Q: Which surface of the target does this minibinder cover?

A: The target is an enoyl-CoA delta isomerase from a flowering plant. The site is a largely hydrophobic stretch of strand, together with the loops and helices around it. All structures and outcomes here are computed predictions, with no experimental test behind them.

Q: The target sequence is: MVNEFKLVVADFISLPLPTIACITGHAAAAGFMLAISHDYLIMRKGRGVLYMSEIDIGMTFPDYFMDLMREKLHSPKNIRNICLHAMKIKAEDGIKMGIIDEAYDSSEECMEAALKIGEKLGLRKWNGEVYGEIRKNSLKGLLPVLGLVNREVVVARL

The 71-residue starting binder is: GLLTVGFTPIKSKGKKFLNIYVVDEEVAEEVPDIDFSDLTPSEPSKAEKKLVKENNYDFIVLNVSFKSFQN

Predicted complex (target, then binder):
Amino acid sequence: MVNEFKLVVADFISLPLPTIACITGHAAAAGFMLAISHDYLIMRKGRGVLYMSEIDIGMTFPDYFMDLMREKLHSPKNIRNICLHAMKIKAEDGIKMGIIDEAYDSSEECMEAALKIGEKLGLRKWNGEVYGEIRKNSLKGLLPVLGLVNREVVVARL
Amino acid sequence: GLLTVGFTPIKSKGKKFLNIYVVDEEVAEEVPDIDFSDLTPSEPSKAEKKLVKENNYDFIVLNVSFKSFQN
């Protein structure tokens, strides 16, 4: 399961299009990691937390979990709070920590916001291969543990 | 814990996107009539990657909702 989930993370960061996560309940362990594998994170207020319980159950993190958190969270303080203190992160906490982009009071508002972001990005008519390569390059420290490489430049058309 | 994955293609304002649900068993039992039995159970990214290749979506939305903490 853990090694198969590594492939899931590798595939999401390689996808040739924008990815948006709506967190409308709890997202713990693999759920948390899956959510932060997305480009944009939207979370419902008042309903659930982000949570990594490993220290509480006497486990260390797989290397790719730690590399993913390092690349996406960009903060030793965030790593400390999430990994060493097992902080349960509400939507408002996630905004302050720079993990969550937007938060709303209902699942419907979260989905509506996700659609607005996705539709706006779709209007830009980017090349999907270029999109995916830029994302991988922005997460370069994560790629070796996932067995991925990024290509320097992809030019789809003039 | 167990992740239950459902896929629903949706059009919104002339754009196509893939709507993905990743839920625990408790939430899956409460989700209204999305027929998870019509979808082949698979790892989320493998099914998503195939669907993205075949359908030229503009973006993906993932919905994550657990009722319980997974230990």

Would a design with S to W at position 12 and L to Y at position 62 bind better or worse than the start?

A: Worse, by prediction. Both mutations put large aromatic rings on binder strands. Neither design has a reliable placement on the target, so contacts cannot explain the result, and neither mutation can be blamed alone.

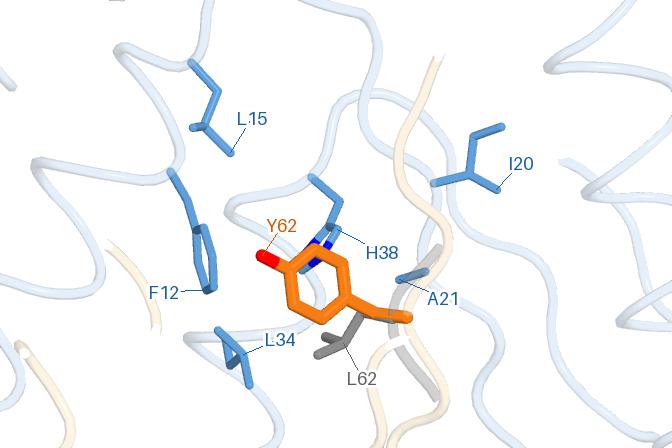
L to Y at binder position 62, with the old side chain gray, the new one orange and target residues, including F12, L34 and H38, blue. These views use one predicted model apiece and draw its polar contacts as dashes; the text counts only contacts that most of the models share.

Q: True or false: F to L at position 17 would outperform the start.

A: False, it is predicted to underperform. This strand position stays hydrophobic but loses its ring. With no dependable pose for either design, the cause is unclear.

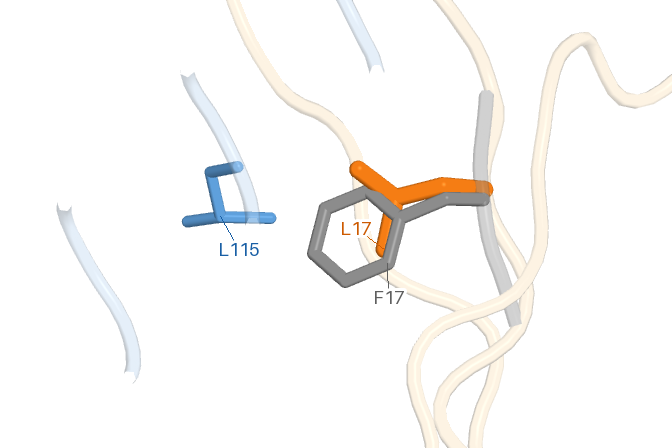
F to L at binder position 17, with target L115.

Q: Does S to K at position 45, together with I to R at position 60, tend to improve or spoil binding?

A: The pair tends to spoil predicted binding. It adds long, positive side chains to the binder's second helix and fifth strand. The pose remains uncertain, and the two effects cannot be separated.

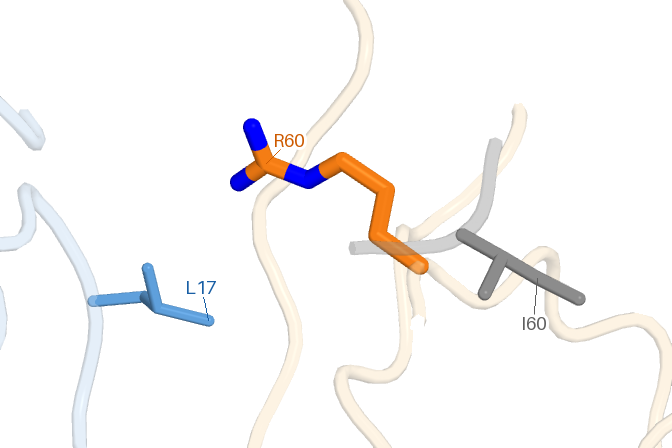
I to R at binder position 60, with target L17 and the old binder laid onto the new pose.

Q: Say whether N to K at position 63 raises binding.

A: It doesn't; it lowers computed binding. A neutral amide on the fifth strand becomes a positive charge, but there are no trustworthy contacts to interpret. The start remains the best design so far.

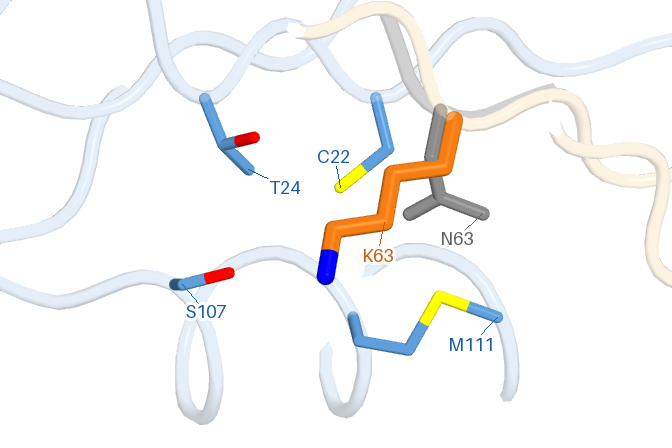
N to K at binder position 63, with target C22, T24, S107 and M111.

Q: True or false: V to Y at position 31 with S to G at position 68 strengthens binding.

A: True, predicted binding improves greatly. The binder now takes a defined pose, although neither loop residue touches the target consistently. Glycine may allow a useful backbone turn, or tyrosine may steady the binder's fold, but neither is isolated. Both mutations carry forward.

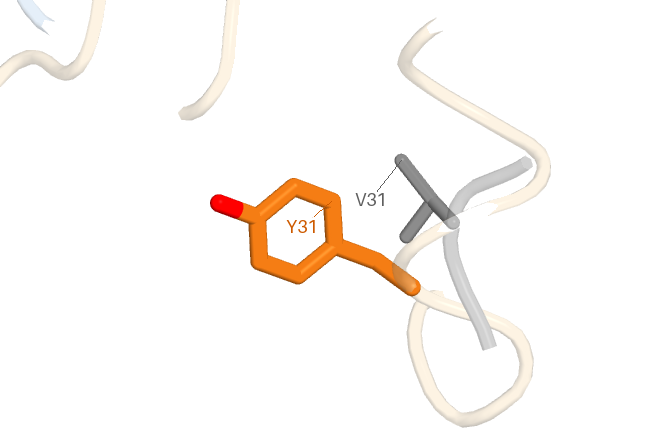
V to Y at binder position 31, with no target residue near enough to draw.

Q: Would V to D at position 52 bind better or worse than the best design so far?

A: Worse, in the model. Valine on the second helix rests against target P16, and aspartate loses that contact. Binder S45 also loses its hydrogen bond to target D11, while binder E48 comes close to that same negative residue. A charge here probably unsettles the helix's fit, so valine stays.

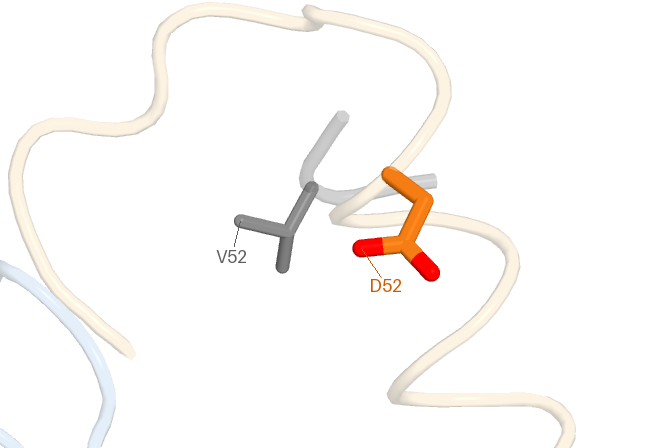
V to D at binder position 52, with the old binder laid onto the new pose and no target residue near enough to draw.

Q: True or false: Y to M at position 21 would outperform the best design so far.

A: False, it is expected to underperform by a wide margin. Tyrosine on the third strand only grazes target M111, yet with methionine the binder has no reliable pose. So light a contact does not explain the loss; the ring may support the binder's own structure.

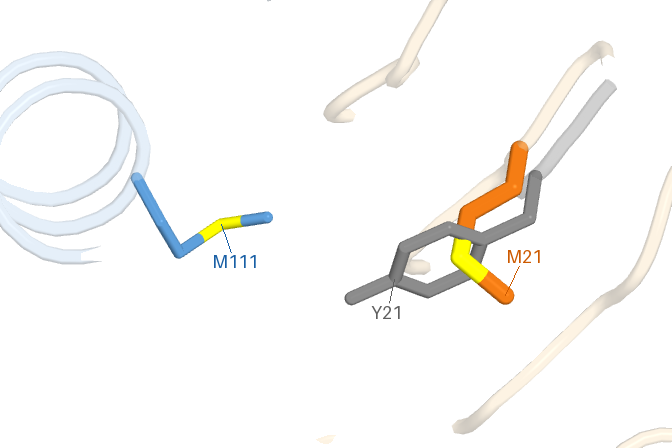
Y to M at binder position 21, with target M111.

Q: Does V to A at position 61 tend to improve or spoil binding?

A: It spoils predicted binding severely. Valine on the fifth strand fits against M111 and A114 on a target helix, and with alanine the pose becomes uncertain. A lone methyl group is probably too small to fill that hydrophobic space.

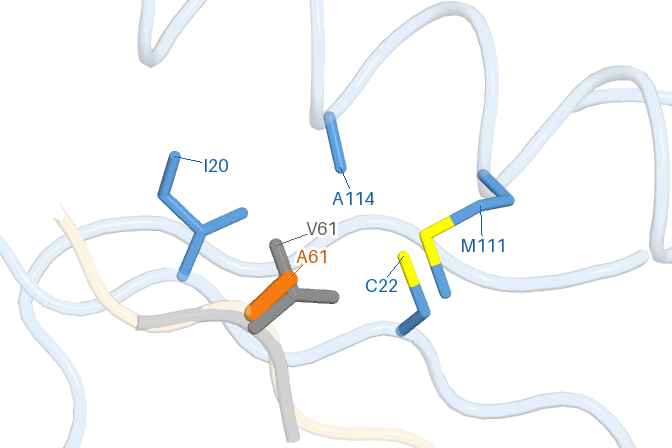
V to A at binder position 61, with target I20, C22, M111 and A114.

Q: Say whether F to W at position 66 raises binding.

A: It does, and the computed gain is large. Phenylalanine in this loop leans on target H26 and makes a backbone hydrogen bond to it. Tryptophan keeps that bond, adds one to target A28, and nestles among target F5, A30, G31 and L34. The larger ring appears to fill a hydrophobic hollow that phenylalanine leaves open. Nearby, binder L62 and V64 gain contacts with target A21 and I23, respectively. This mutation is kept.

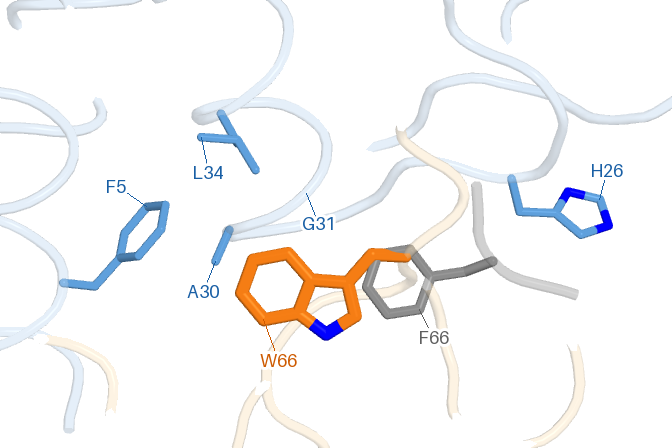
F to W at binder position 66, with target F5, H26, A30, G31 and L34 and the old binder laid onto the new pose.

Q: True or false: E to V at position 48 strengthens binding.

A: True, modelled binding improves. Both side chains reach from the second helix to target F12 and L15. Valine probably suits these nonpolar partners better because it avoids drawing a charge out of water. Binder V52 also gains a contact with target L17. This becomes the best design so far.

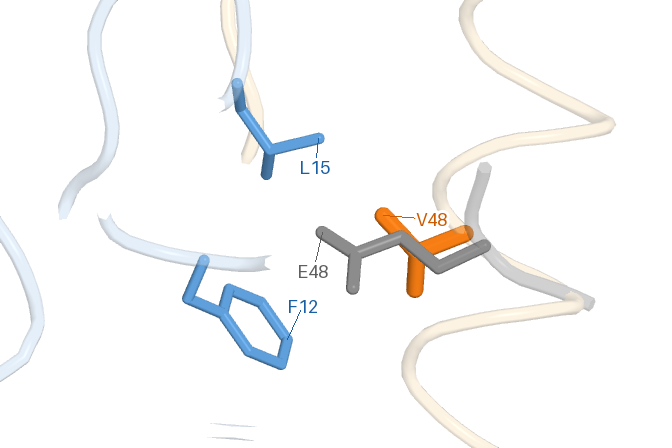
E to V at binder position 48, with target F12 and L15.

Q: Would S to Q at position 65 bind better or worse than that design?

A: Neither; the prediction is about the same. Serine on the fifth strand touches target G25. Glutamine also reaches target T24 and hydrogen bonds to it. The new bond may only repay the cost of taking a flexible, polar side chain out of water. Serine stays.

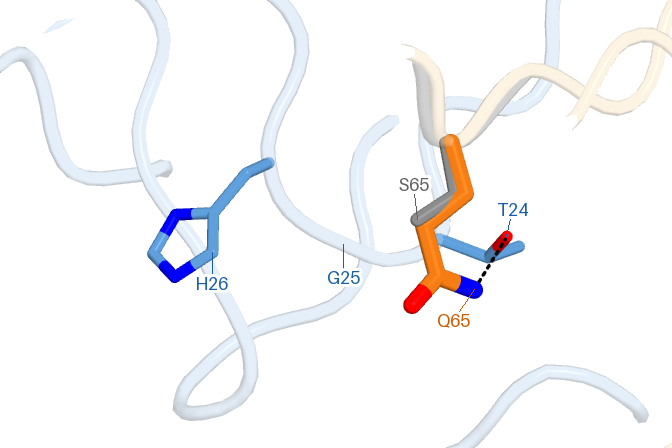
S to Q at binder position 65, with target T24, G25 and H26.

Q: True or false: V to N at position 64 would outperform the best design so far.

A: False, the two are predicted to tie. Both residues make backbone hydrogen bonds to target C22 and T24. Asparagine trades valine's contact with target I23 for a hydrogen bond to the backbone of target G31. The strand pairing survives, and the trade seems to balance out, so valine is retained.

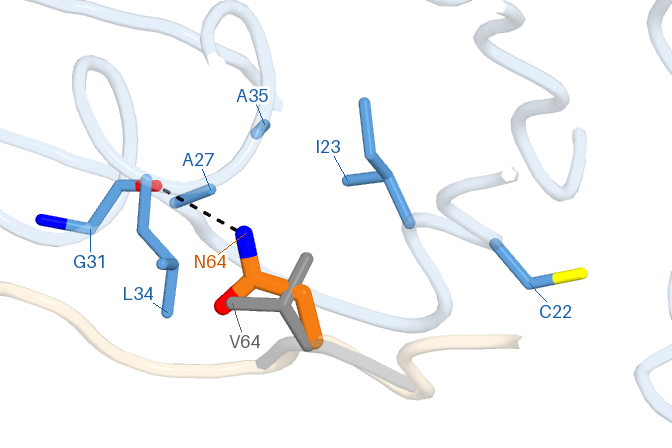
V to N at binder position 64, with target residues including C22, I23 and G31.

Q: Does K to L at position 49 tend to improve or spoil binding?

A: It seems to do neither in the model. Lysine on the second helix forms a salt bridge with target D11, whereas leucine lies against target L15. The hydrophobic contact plausibly makes up for the lost charge pair. Lysine stays.

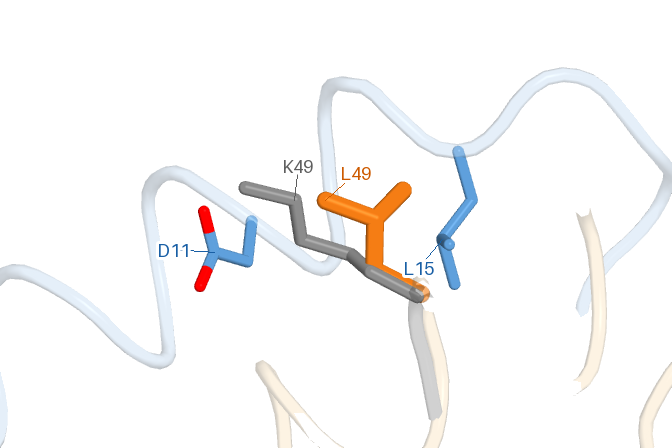
K to L at binder position 49, with target D11 and L15.

Q: Say whether L to Y at position 62, now on its own, raises binding.

A: It doesn't; it lowers predicted binding. Leucine on the fifth strand sits against target A21, L34 and H38. Tyrosine keeps the backbone hydrogen bonds and reaches target F12, but loses A21, while binder V64 loses target I23. The long, polar-tipped ring probably fits this space less well, and new hydrogen bonds from binder T40 and S42 to target E4 do not compensate.

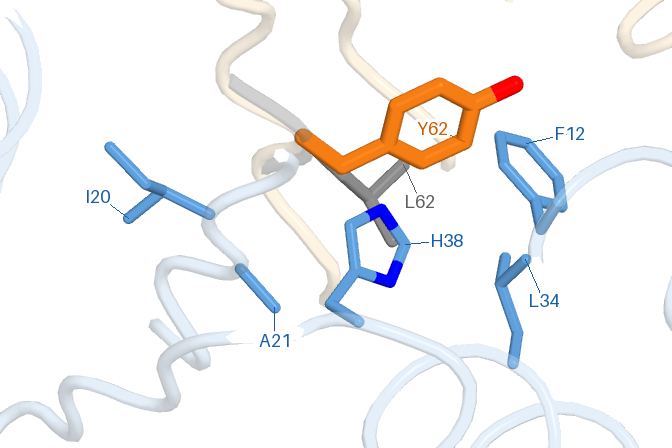
L to Y at binder position 62, with target F12, I20, A21, L34 and H38.

Q: True or false: F to V at position 17 strengthens binding.

A: True, computed binding improves. Valine keeps phenylalanine's contact with target L115. Binder S12 now touches L115 too and hydrogen bonds to target E119, which binder K13 also meets. Smaller size alone is a doubtful explanation, since leucine here fares worse, albeit in the starting design. Valine's branching near the backbone suits strands and may help this part of the sheet settle. The mutation carries forward.

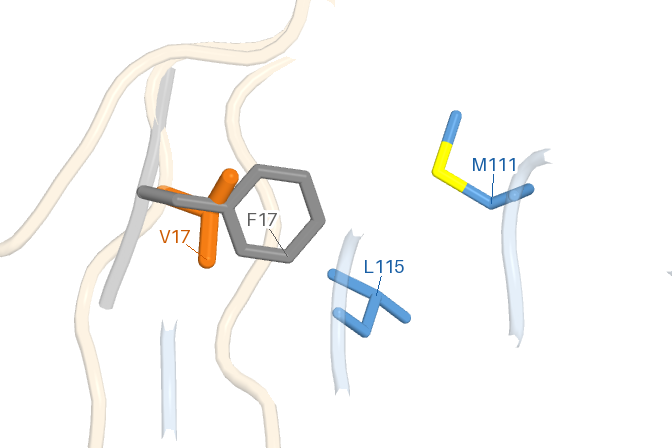
F to V at binder position 17, with target M111 and L115.

Q: Would L to I at position 62 bind better or worse than the best design so far?

A: Neither; expected binding is about the same. Isoleucine preserves the backbone hydrogen bonds and the contacts with target A21, L34 and H38, and adds target F12. Unlike tyrosine, it matches leucine in size and chemistry, which probably explains the tie. Leucine stays.

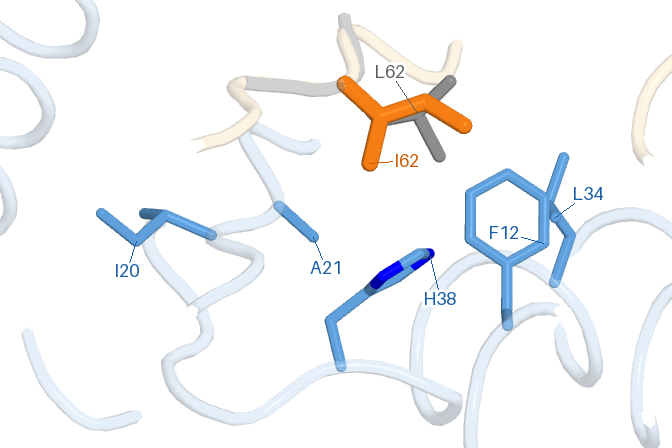
L to I at binder position 62, with target F12, I20, A21, L34 and H38.

Q: Which design is best overall?

A: It combines F to V at position 17, V to Y at position 31, E to V at position 48, F to W at position 66 and S to G at position 68. It is predicted to bind far better than the start, with a confidently modelled interface.

Its sequence is: GLLTVGFTPIKSKGKKVLNIYVVDEEVAEEYPDIDFSDLTPSEPSKAVKKLVKENNYDFIVLNVSWKGFQN

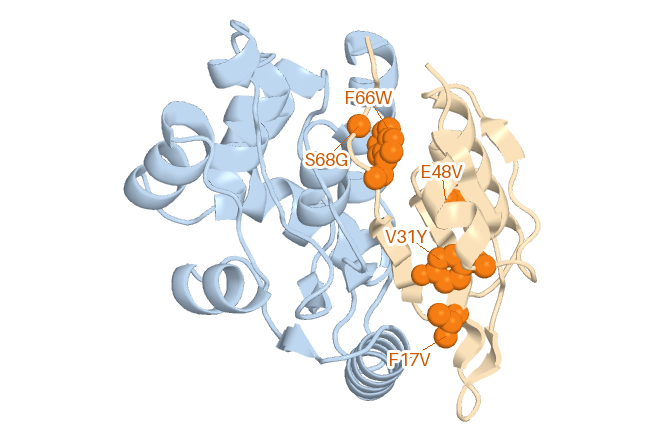
The whole final complex, with the target pale blue, the binder pale orange and side chains that differ from the start as orange spheres.

Q: What does this target want from a binder?

A: The predictions favor a binder strand that pairs through its backbone, at positions 60, 62 and 64, with the target from P18 to T24. Along it, they favor valine at 61 against target M111 and A114, and leucine or isoleucine at 62 against target A21, L34 and H38. Binder positions 64 and 65 tolerate polar alternatives.

In the following loop, they favor tryptophan at 66, beside target F5 and L34. Binder G68 makes a backbone hydrogen bond to target A28 in the best design, though its benefit is seen only together with binder Y31. Compact hydrophobic side chains suit binder positions 17, 48 and 52, facing target L115, L15 and P16, respectively, while position 49 accepts lysine or leucine.

The predictions argue against negative charges at binder positions 48 and 52, shrinking 61 to alanine, enlarging 62 to tyrosine, and replacing the tyrosine at 21 with methionine, however little of the target it touches.